The target is Prefoldin subunit 1, with this sequence: MSISNEALHKLAREIETQAVAAQQQIGLARTQMAAKQREQRLVSLTLSELASLPEEAVVYEGVGKMFASLPLPVLRRKLEGQTQDLDSDVDKLNQRLLYLETTHKNSREHIEQMLRSR

We start from this minibinder: SDAPVLFLAFLGNTIMFAMERGLSLEGIIKAALQIVEKFKEVEKKGPITEESKKELEKAIKEIVEEVAEEEANQ

A model of the two together, with the target as the first chain:
């Protein structure tokens, strides 16, 4: 057995182990971002609905098994704060996902180029 | 952490540099396996930092040139 055949097999095992882990890492990041984006849409819709209400409207928020009334300006400020936090979270996850996907793609292309030269 | 993606990045860069340097397939595989071991050593020290990345980039160049010198002496 030539040493390069055994060495190639060892290298392939190392690559496969890390490739699986990298794909799982990317998948987790995608799931986290999708969840945050769903939260963004829900908060945005809620703010839009609140904007159509008269100032004296009473709104209710679920608190465990009950509903509690909440002044409209207080709820609006709460949701606006949540929007700022969610926008920041999505931006960070998007930057991380772009990094992971680009780096993974470029790395795979280099590895595949070597395998084709064989 | 980003370790799996970084592993693939440094490995891919090693392969690309070795191919551009003109190493044989055996030389490319040898250089790649040395970077695998170097990455594992660095990873054992803790999370991959910017300093660790510079160490790995330097190691890629040194390893590929060492293998190239070995092939030239065959």
């Amino acid at each position: 057995m030539s040493i390069s055949n055994e060495a190639l097999h060892k290298l392939a095992r190392e690559i496969e182990t890390q490739a699986v882990a990298a794909q799982q890492q990317i998948g987790l990041a995608r799931t986290q971002m999708a969840a945050k984006q769903r939260e963004q849409r829900l908060v945005s819709l809620t703010l839009s609905e609140l904007a159509s209400l008269p100032e004296e409207a009473v709104v209710y928020e679920g608190v465990g098994k009950m509903f509690a009334s909440l002044p409209l300006p207080v709820l609006r400020r709460k949701l606006e704060g949540q929007t700022q936090d969610l926008d920041s979270d999505v931006d960070k996850l998007n930057q991380r996902l772009l990094y992971l996907e680009t780096t993974h793609k470029n790395s795979r292309e280099h590895i595949e180029q070597m395998l084709r030269s064989r | 952490s980003d370790a799996p993606v970084l592993f693939l990045a440094f490995l891919g860069n090693t392969i690309m540099f070795a191919m551009e340097r003109g190493l044989s397939l055996e030389g490319i595989i040898k250089a790649a396996l040395q970077i695998v071991e170097k990455f594992k050593e660095v990873e054992k020290k803790g999370p991959i930092t910017e300093e660790s990345k510079k160490e790995l980039e330097k190691a890629i160049k040194e390893i590929v040139e060492e293998v190239a010198e070995e092939e030239a002496n065959q």

Every structure and every effect on binding described here comes from computation, not from measurement.

Our first step makes three mutations in the binder's first helix: Leu8 to Tyr, Leu11 to Ile and Gly12 to Ser. Leu8 rests against the target's Gln18 and Ala19, and Leu11 against the target's own Leu11 and Ile15. Leu8 and Gly12 also form backbone hydrogen bonds to target Ser107 and His110, respectively.

The variant ranks worse, so the starting sequence remains our working design. Tyr8 reaches widely, hydrogen bonding to the target backbone at Ile15 and Ala19, while Ile11 moves to target Ile111 and Ser12 bonds to His110. But binder Ala9, Met16 and Met19 all lose contacts, which suggests the added bulk disturbs how the helix sits.

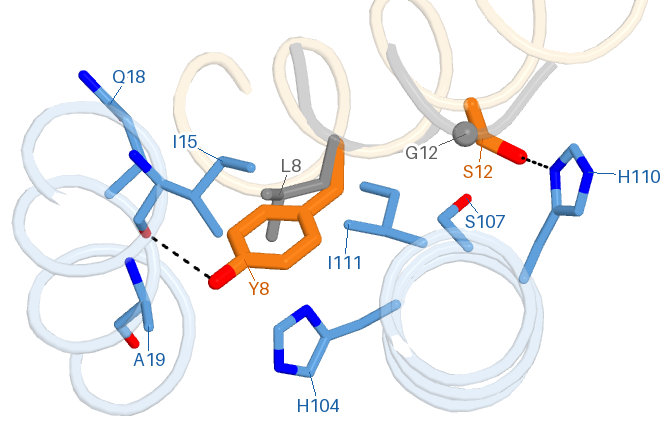
Leu8 to Tyr and Gly12 to Ser near target Gln18, Ser107 and His110, with old side chains gray, new ones orange and target residues blue. Each close-up shows one of several predicted models, with close polar atoms joined by dashes; the discussion ignores those that don't recur across predictions.

Over in the second helix, we mutate Lys40 to Leu. The lysine forms a salt bridge with the target's Glu14. Predicted affinity falls sharply, and we keep the lysine. The variant cannot be placed reliably on the target, but plausibly an oily side chain is a poor neighbor for this charged patch.

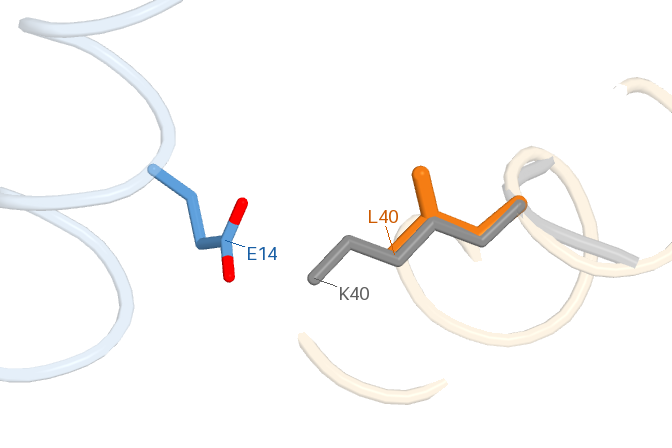
Lys40 to Leu, overlaid on the earlier pose beside target Glu14.

Now take Ile29 to Tyr, in the same helix, where the isoleucine touches the target's Ala7 and Leu11. This is a better predicted binder, and it becomes the working design. Tyr29 lies against target Leu8, Leu11, Met114 and Arg118, so one ring spans both target helices. That longer reach probably explains the gain, although nearby contacts shift too: binder Leu11, for instance, trades the target's Leu11 for Ile111.

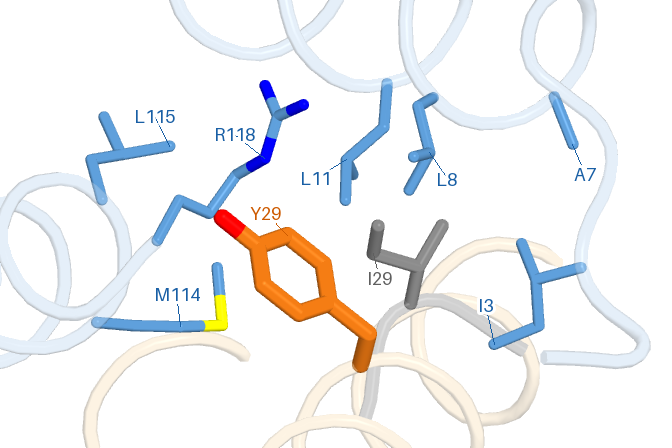
Ile29 to Tyr among target Ala7, Leu8, Leu11, Met114 and Arg118.

The next step combines Leu6 to Phe, Tyr29 to His and Leu33 to Glu. Leu6, in the first helix, only grazes target Tyr99. Tyr29 has the contacts we just saw, and Leu33, a turn along, covers target Ile3 and Leu11. The combination ranks far worse and is dropped. There is no dependable structure to inspect, but a more polar ring and a negative charge would both seem ill suited to this largely hydrophobic surface.

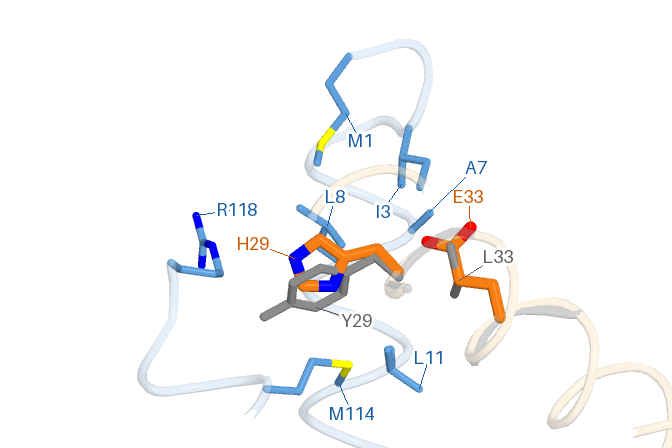
Tyr29 to His and Leu33 to Glu, overlaid on the earlier pose near target Ile3, Leu11 and Met114.

What about Lys40 to Arg? In the working design, this lysine now sits near a like charge, the target's Lys10. Predicted affinity is essentially unchanged, and the lysine stays. Arg40 does form a salt bridge with target Glu14, so it appears that either positive side chain will serve, and that the bridge alone adds little.

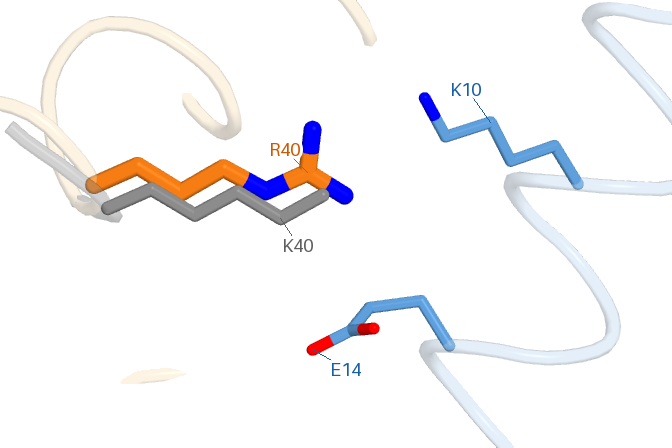
Lys40 to Arg with target Lys10 and Glu14.

We then try Leu6 to Met, Ile15 to Leu and Glu37 to Gln. Leu6 skims target Tyr99, the binder's Ile15 nestles among target His110, Ile111 and Met114, and Glu37 has no consistent partner.

The result is a poorer predicted binder, which we set aside. Met6 and Gln37 remain peripheral, while Leu15 loses His110. Binder Met19, Leu25 and Glu26 also shed contacts, though Asp2 and Lys40 gain some. The altered branching at position 15 may loosen the fit, but we cannot separate it from the other mutations.

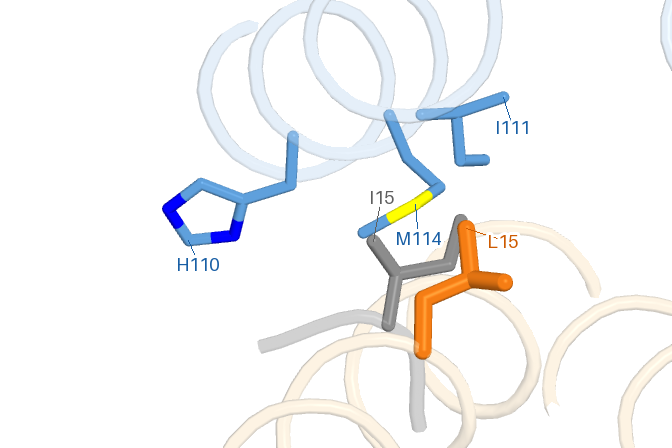
Ile15 to Leu against target His110, Ile111 and Met114.

Next come Phe7 to Ser, Ala9 to His and Glu37 to Trp. The Phe7 ring lies along the target's Glu14 and Gln18, Ala9 makes a backbone hydrogen bond to target Ser107, and Glu37 is still unengaged.

Predicted affinity falls a long way, so none is kept. Ser7 touches only Gln18, His9 adds target Thr103, and Trp37 finds target Lys10. Losing the aromatic surface at position 7 could be costly, as could crowding at position 9, but the mixed gains and losses in contacts hardly account for so large a drop.

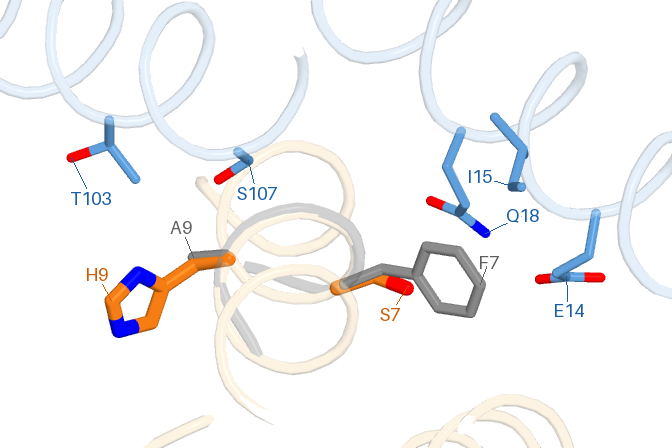
Phe7 to Ser and Ala9 to His near target Glu14, Gln18, Thr103 and Ser107.

Here is a single mutation at one of those sites, Ala9 to Ser, where the alanine has that backbone bond to target Ser107. The variant ranks about the same, and we stay with alanine. Serine preserves the bond and adds nothing new, as we might expect when a contact depends on the main chain.

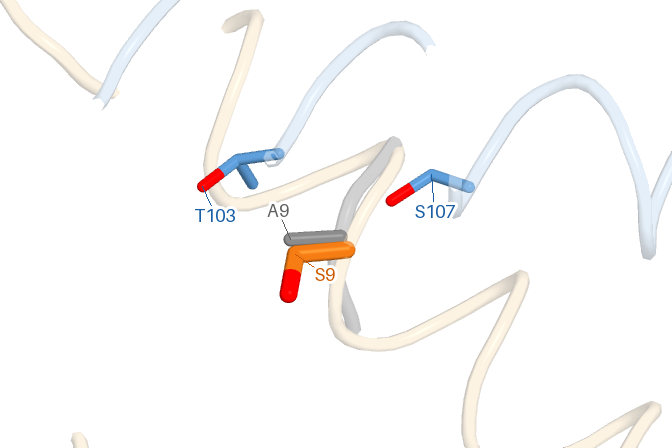
Ala9 to Ser beside target Thr103 and Ser107.

Back in the second helix, we mutate Tyr29 to Met, replacing the ring that meets target Leu8, Leu11, Met114 and Arg118. Predicted affinity falls, and tyrosine keeps its place. Methionine holds Leu8 and Arg118 but misses the other two, and binder Glu26 loses a hydrogen bond to target Ser2. Being hydrophobic is apparently not enough: the broad ring seems to fill this site better than either methionine or isoleucine.

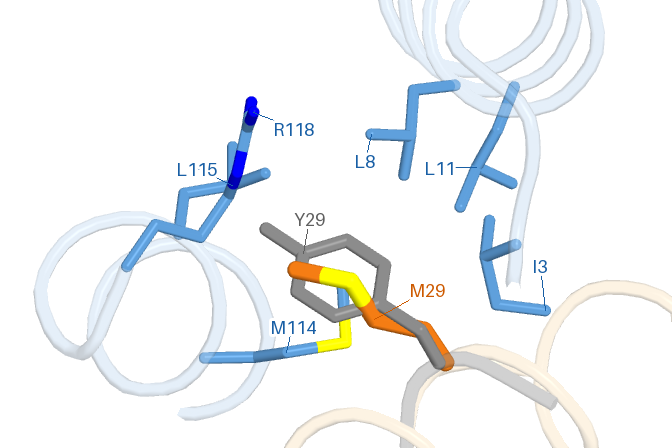
Tyr29 to Met among target Leu8, Leu11, Met114 and Arg118.

At the beginning of the first helix, we try Pro4 to Thr. The proline sits against the target's Ala21 and Ala22. This gives a much poorer predicted binder, with no trustworthy placement, and we discard it. Proline is comfortable in a helix's first turn, and its compact, rigid ring may match the shallow surface those alanines offer.

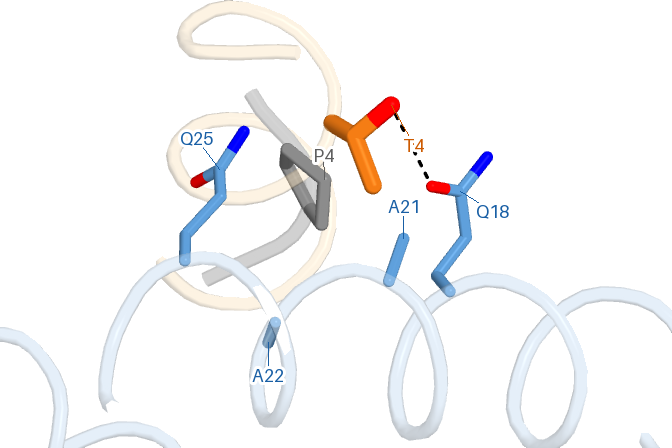
Pro4 to Thr near target Ala21, Ala22 and Gln25.

One residue along is Val5 to Asp. The valine tucks between target Ala22, Leu100 and Thr103. The mutant ranks far worse, so valine stays. Its binding arrangement is uncertain, but the likely problem is burying a carboxylate in a mostly nonpolar pocket, where little compensates for the water it gives up.

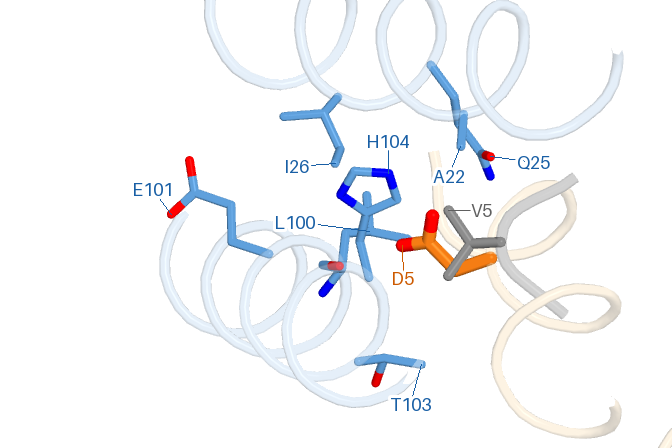
Val5 to Asp, overlaid on the earlier pose among target Ala22, Leu100 and Thr103.

Consider now Ala9 to His, Leu11 to Tyr and Glu26 to Ala. Ala9 bonds to target Ser107, and the binder's Leu11 touches target Ile15 and Ile111. Glu26, early in the second helix, leans on the target's Met1 and hydrogen bonds with Ser2.

Predicted affinity falls steeply, and the working design stands. No convincing complex emerges. The larger side chains might crowd the first helix's contact face, and alanine cannot supply glutamate's side-chain hydrogen bonds, so any of the three could contribute.

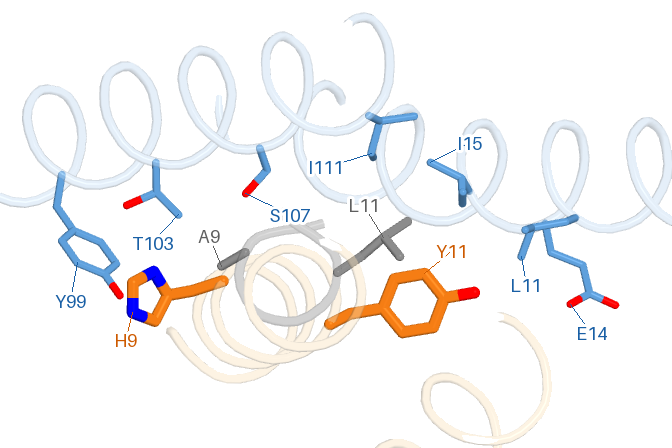
Leu11 to Tyr and Ala9 to His near target Ile15, Ser107 and Ile111.

Another step brings Leu8 to Pro, Met19 to Ala and Ala32 to Tyr. Binder Leu8 contacts target Gln18, Ala19 and Ser107, Met19 lies over target Gln113 and Met114, and Ala32 just brushes target Leu11 and Met114. We get a far poorer predicted binder and leave it behind. With its position on the target unresolved, we can only infer why: proline inside a helix disrupts backbone hydrogen bonding, Ala19 removes packing surface, and Tyr32 may lack room.

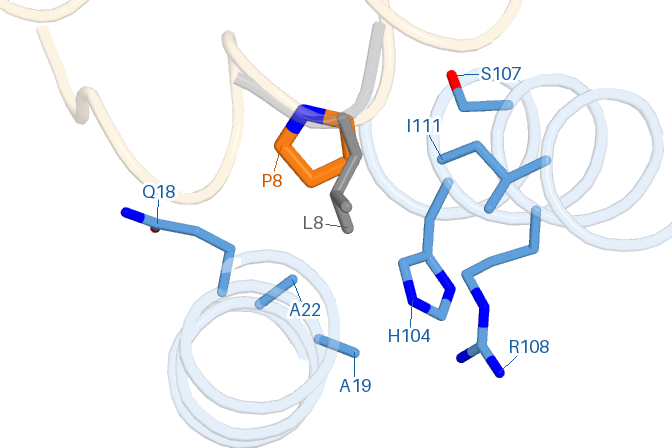
Leu8 to Pro, overlaid on the earlier pose near target Gln18, Ala19 and Ser107.

We next combine Pro4 to Thr, Met19 to Phe and Lys40 to Pro. On the target, Pro4 meets Ala21 and Ala22, Met19 meets Gln113 and Met114, and Lys40 is close to Lys10. This set ranks much worse and is not carried forward. Its contacts cannot be read with confidence. Pro4 to Thr was very damaging alone and could suffice here, so we learn little about the other two.

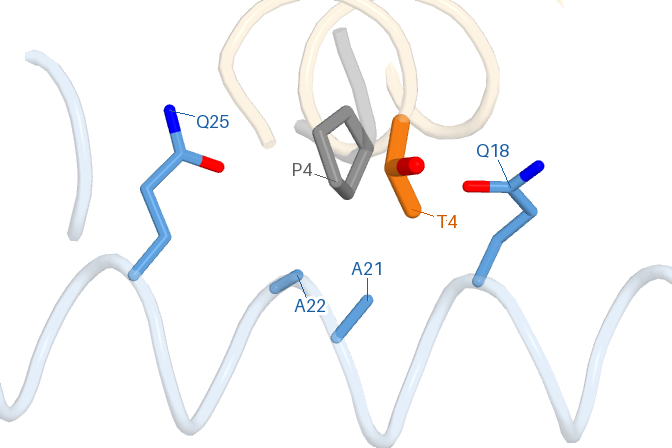
Pro4 to Thr, overlaid on the earlier pose beside target Ala21 and Ala22.

Now we make Ser1 to Asp, Phe7 to Trp and Leu8 to Asn. Ser1, in the opening loop, has a backbone hydrogen bond to target Gln25. Phe7 covers target Glu14 and Gln18, while Leu8 touches target Gln18 and Ala19 and bonds to Ser107.

Predicted affinity rises, and all three enter the working design. Asp1 keeps the Gln25 bond, and Trp7 adds target Ile15 to the old ring's contacts. Asn8 gives up Ala19 but retains Ser107, touches target His104 and hydrogen bonds to the backbone of Gln18. Binder Pro4 also regains contact with Gln25. A wider ring and a well-placed amide may both help, though no mutation here is tested alone.

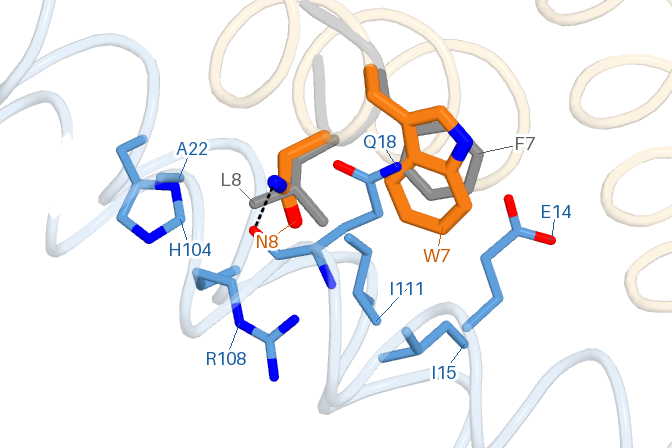
Leu8 to Asn and Phe7 to Trp with target Glu14, Ile15, Gln18 and His104.

From there, we mutate Glu26 to Met. The glutamate now rests on the target's Met1 and Ile3 and hydrogen bonds to the backbone of Ser2. The variant ranks far worse, and we retain glutamate. No reliable arrangement is found for it. Methionine offers similar length without the carboxylate, which suggests that the polar link to the target's N terminus matters.

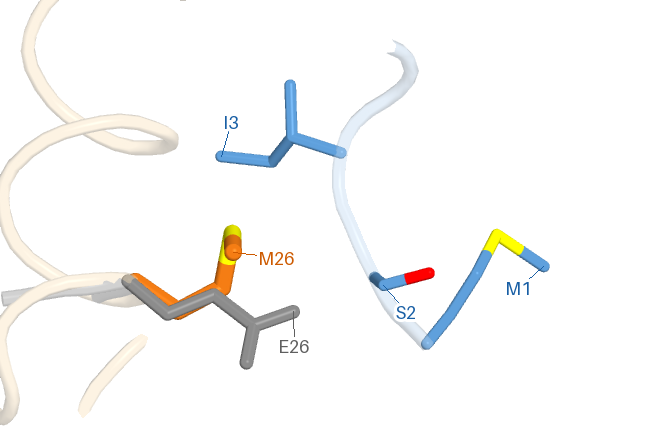
Glu26 to Met, overlaid on the earlier pose beside target Met1, Ser2 and Ile3.

The best design overall, a better predicted binder than the start, carries Ser1 to Asp, Phe7 to Trp, Leu8 to Asn and Ile29 to Tyr: DDAPVLWNAFLGNTIMFAMERGLSLEGIYKAALQIVEKFKEVEKKGPITEESKKELEKAIKEIVEEVAEEEANQ

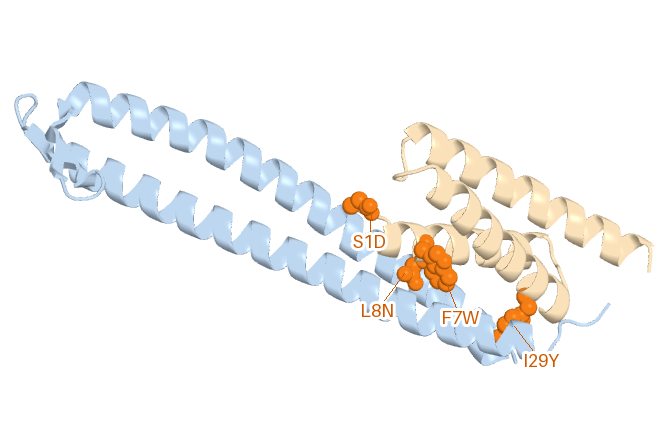
The final complex, with the target pale blue, the binder pale orange and side chains that differ from the start as orange spheres.

So what does this target want? The predictions favor a binder that lies across both target helices. In the binder's first helix, that means compact nonpolar residues, Pro4 and Val5, facing the patch around target Ala22, and a small residue at position 9. Tryptophan at 7 and asparagine at 8 are favored as a group with Asp1. Binder Leu11, Ile15 and Met19 continue the hydrophobic face toward target Ile111 and Met114, though they are tested only in combinations.

In the second helix, the predictions favor a broad tyrosine ring at 29, a hydrogen-bonding glutamate at 26, and lysine or arginine at 40, near target Glu14. They argue against a negative charge at position 5, threonine at 4, and oily replacements at 26 or 40. More tentatively, they also warn against prolines within the helices, bulky residues at 9 and 11, and a charge in place of Leu33.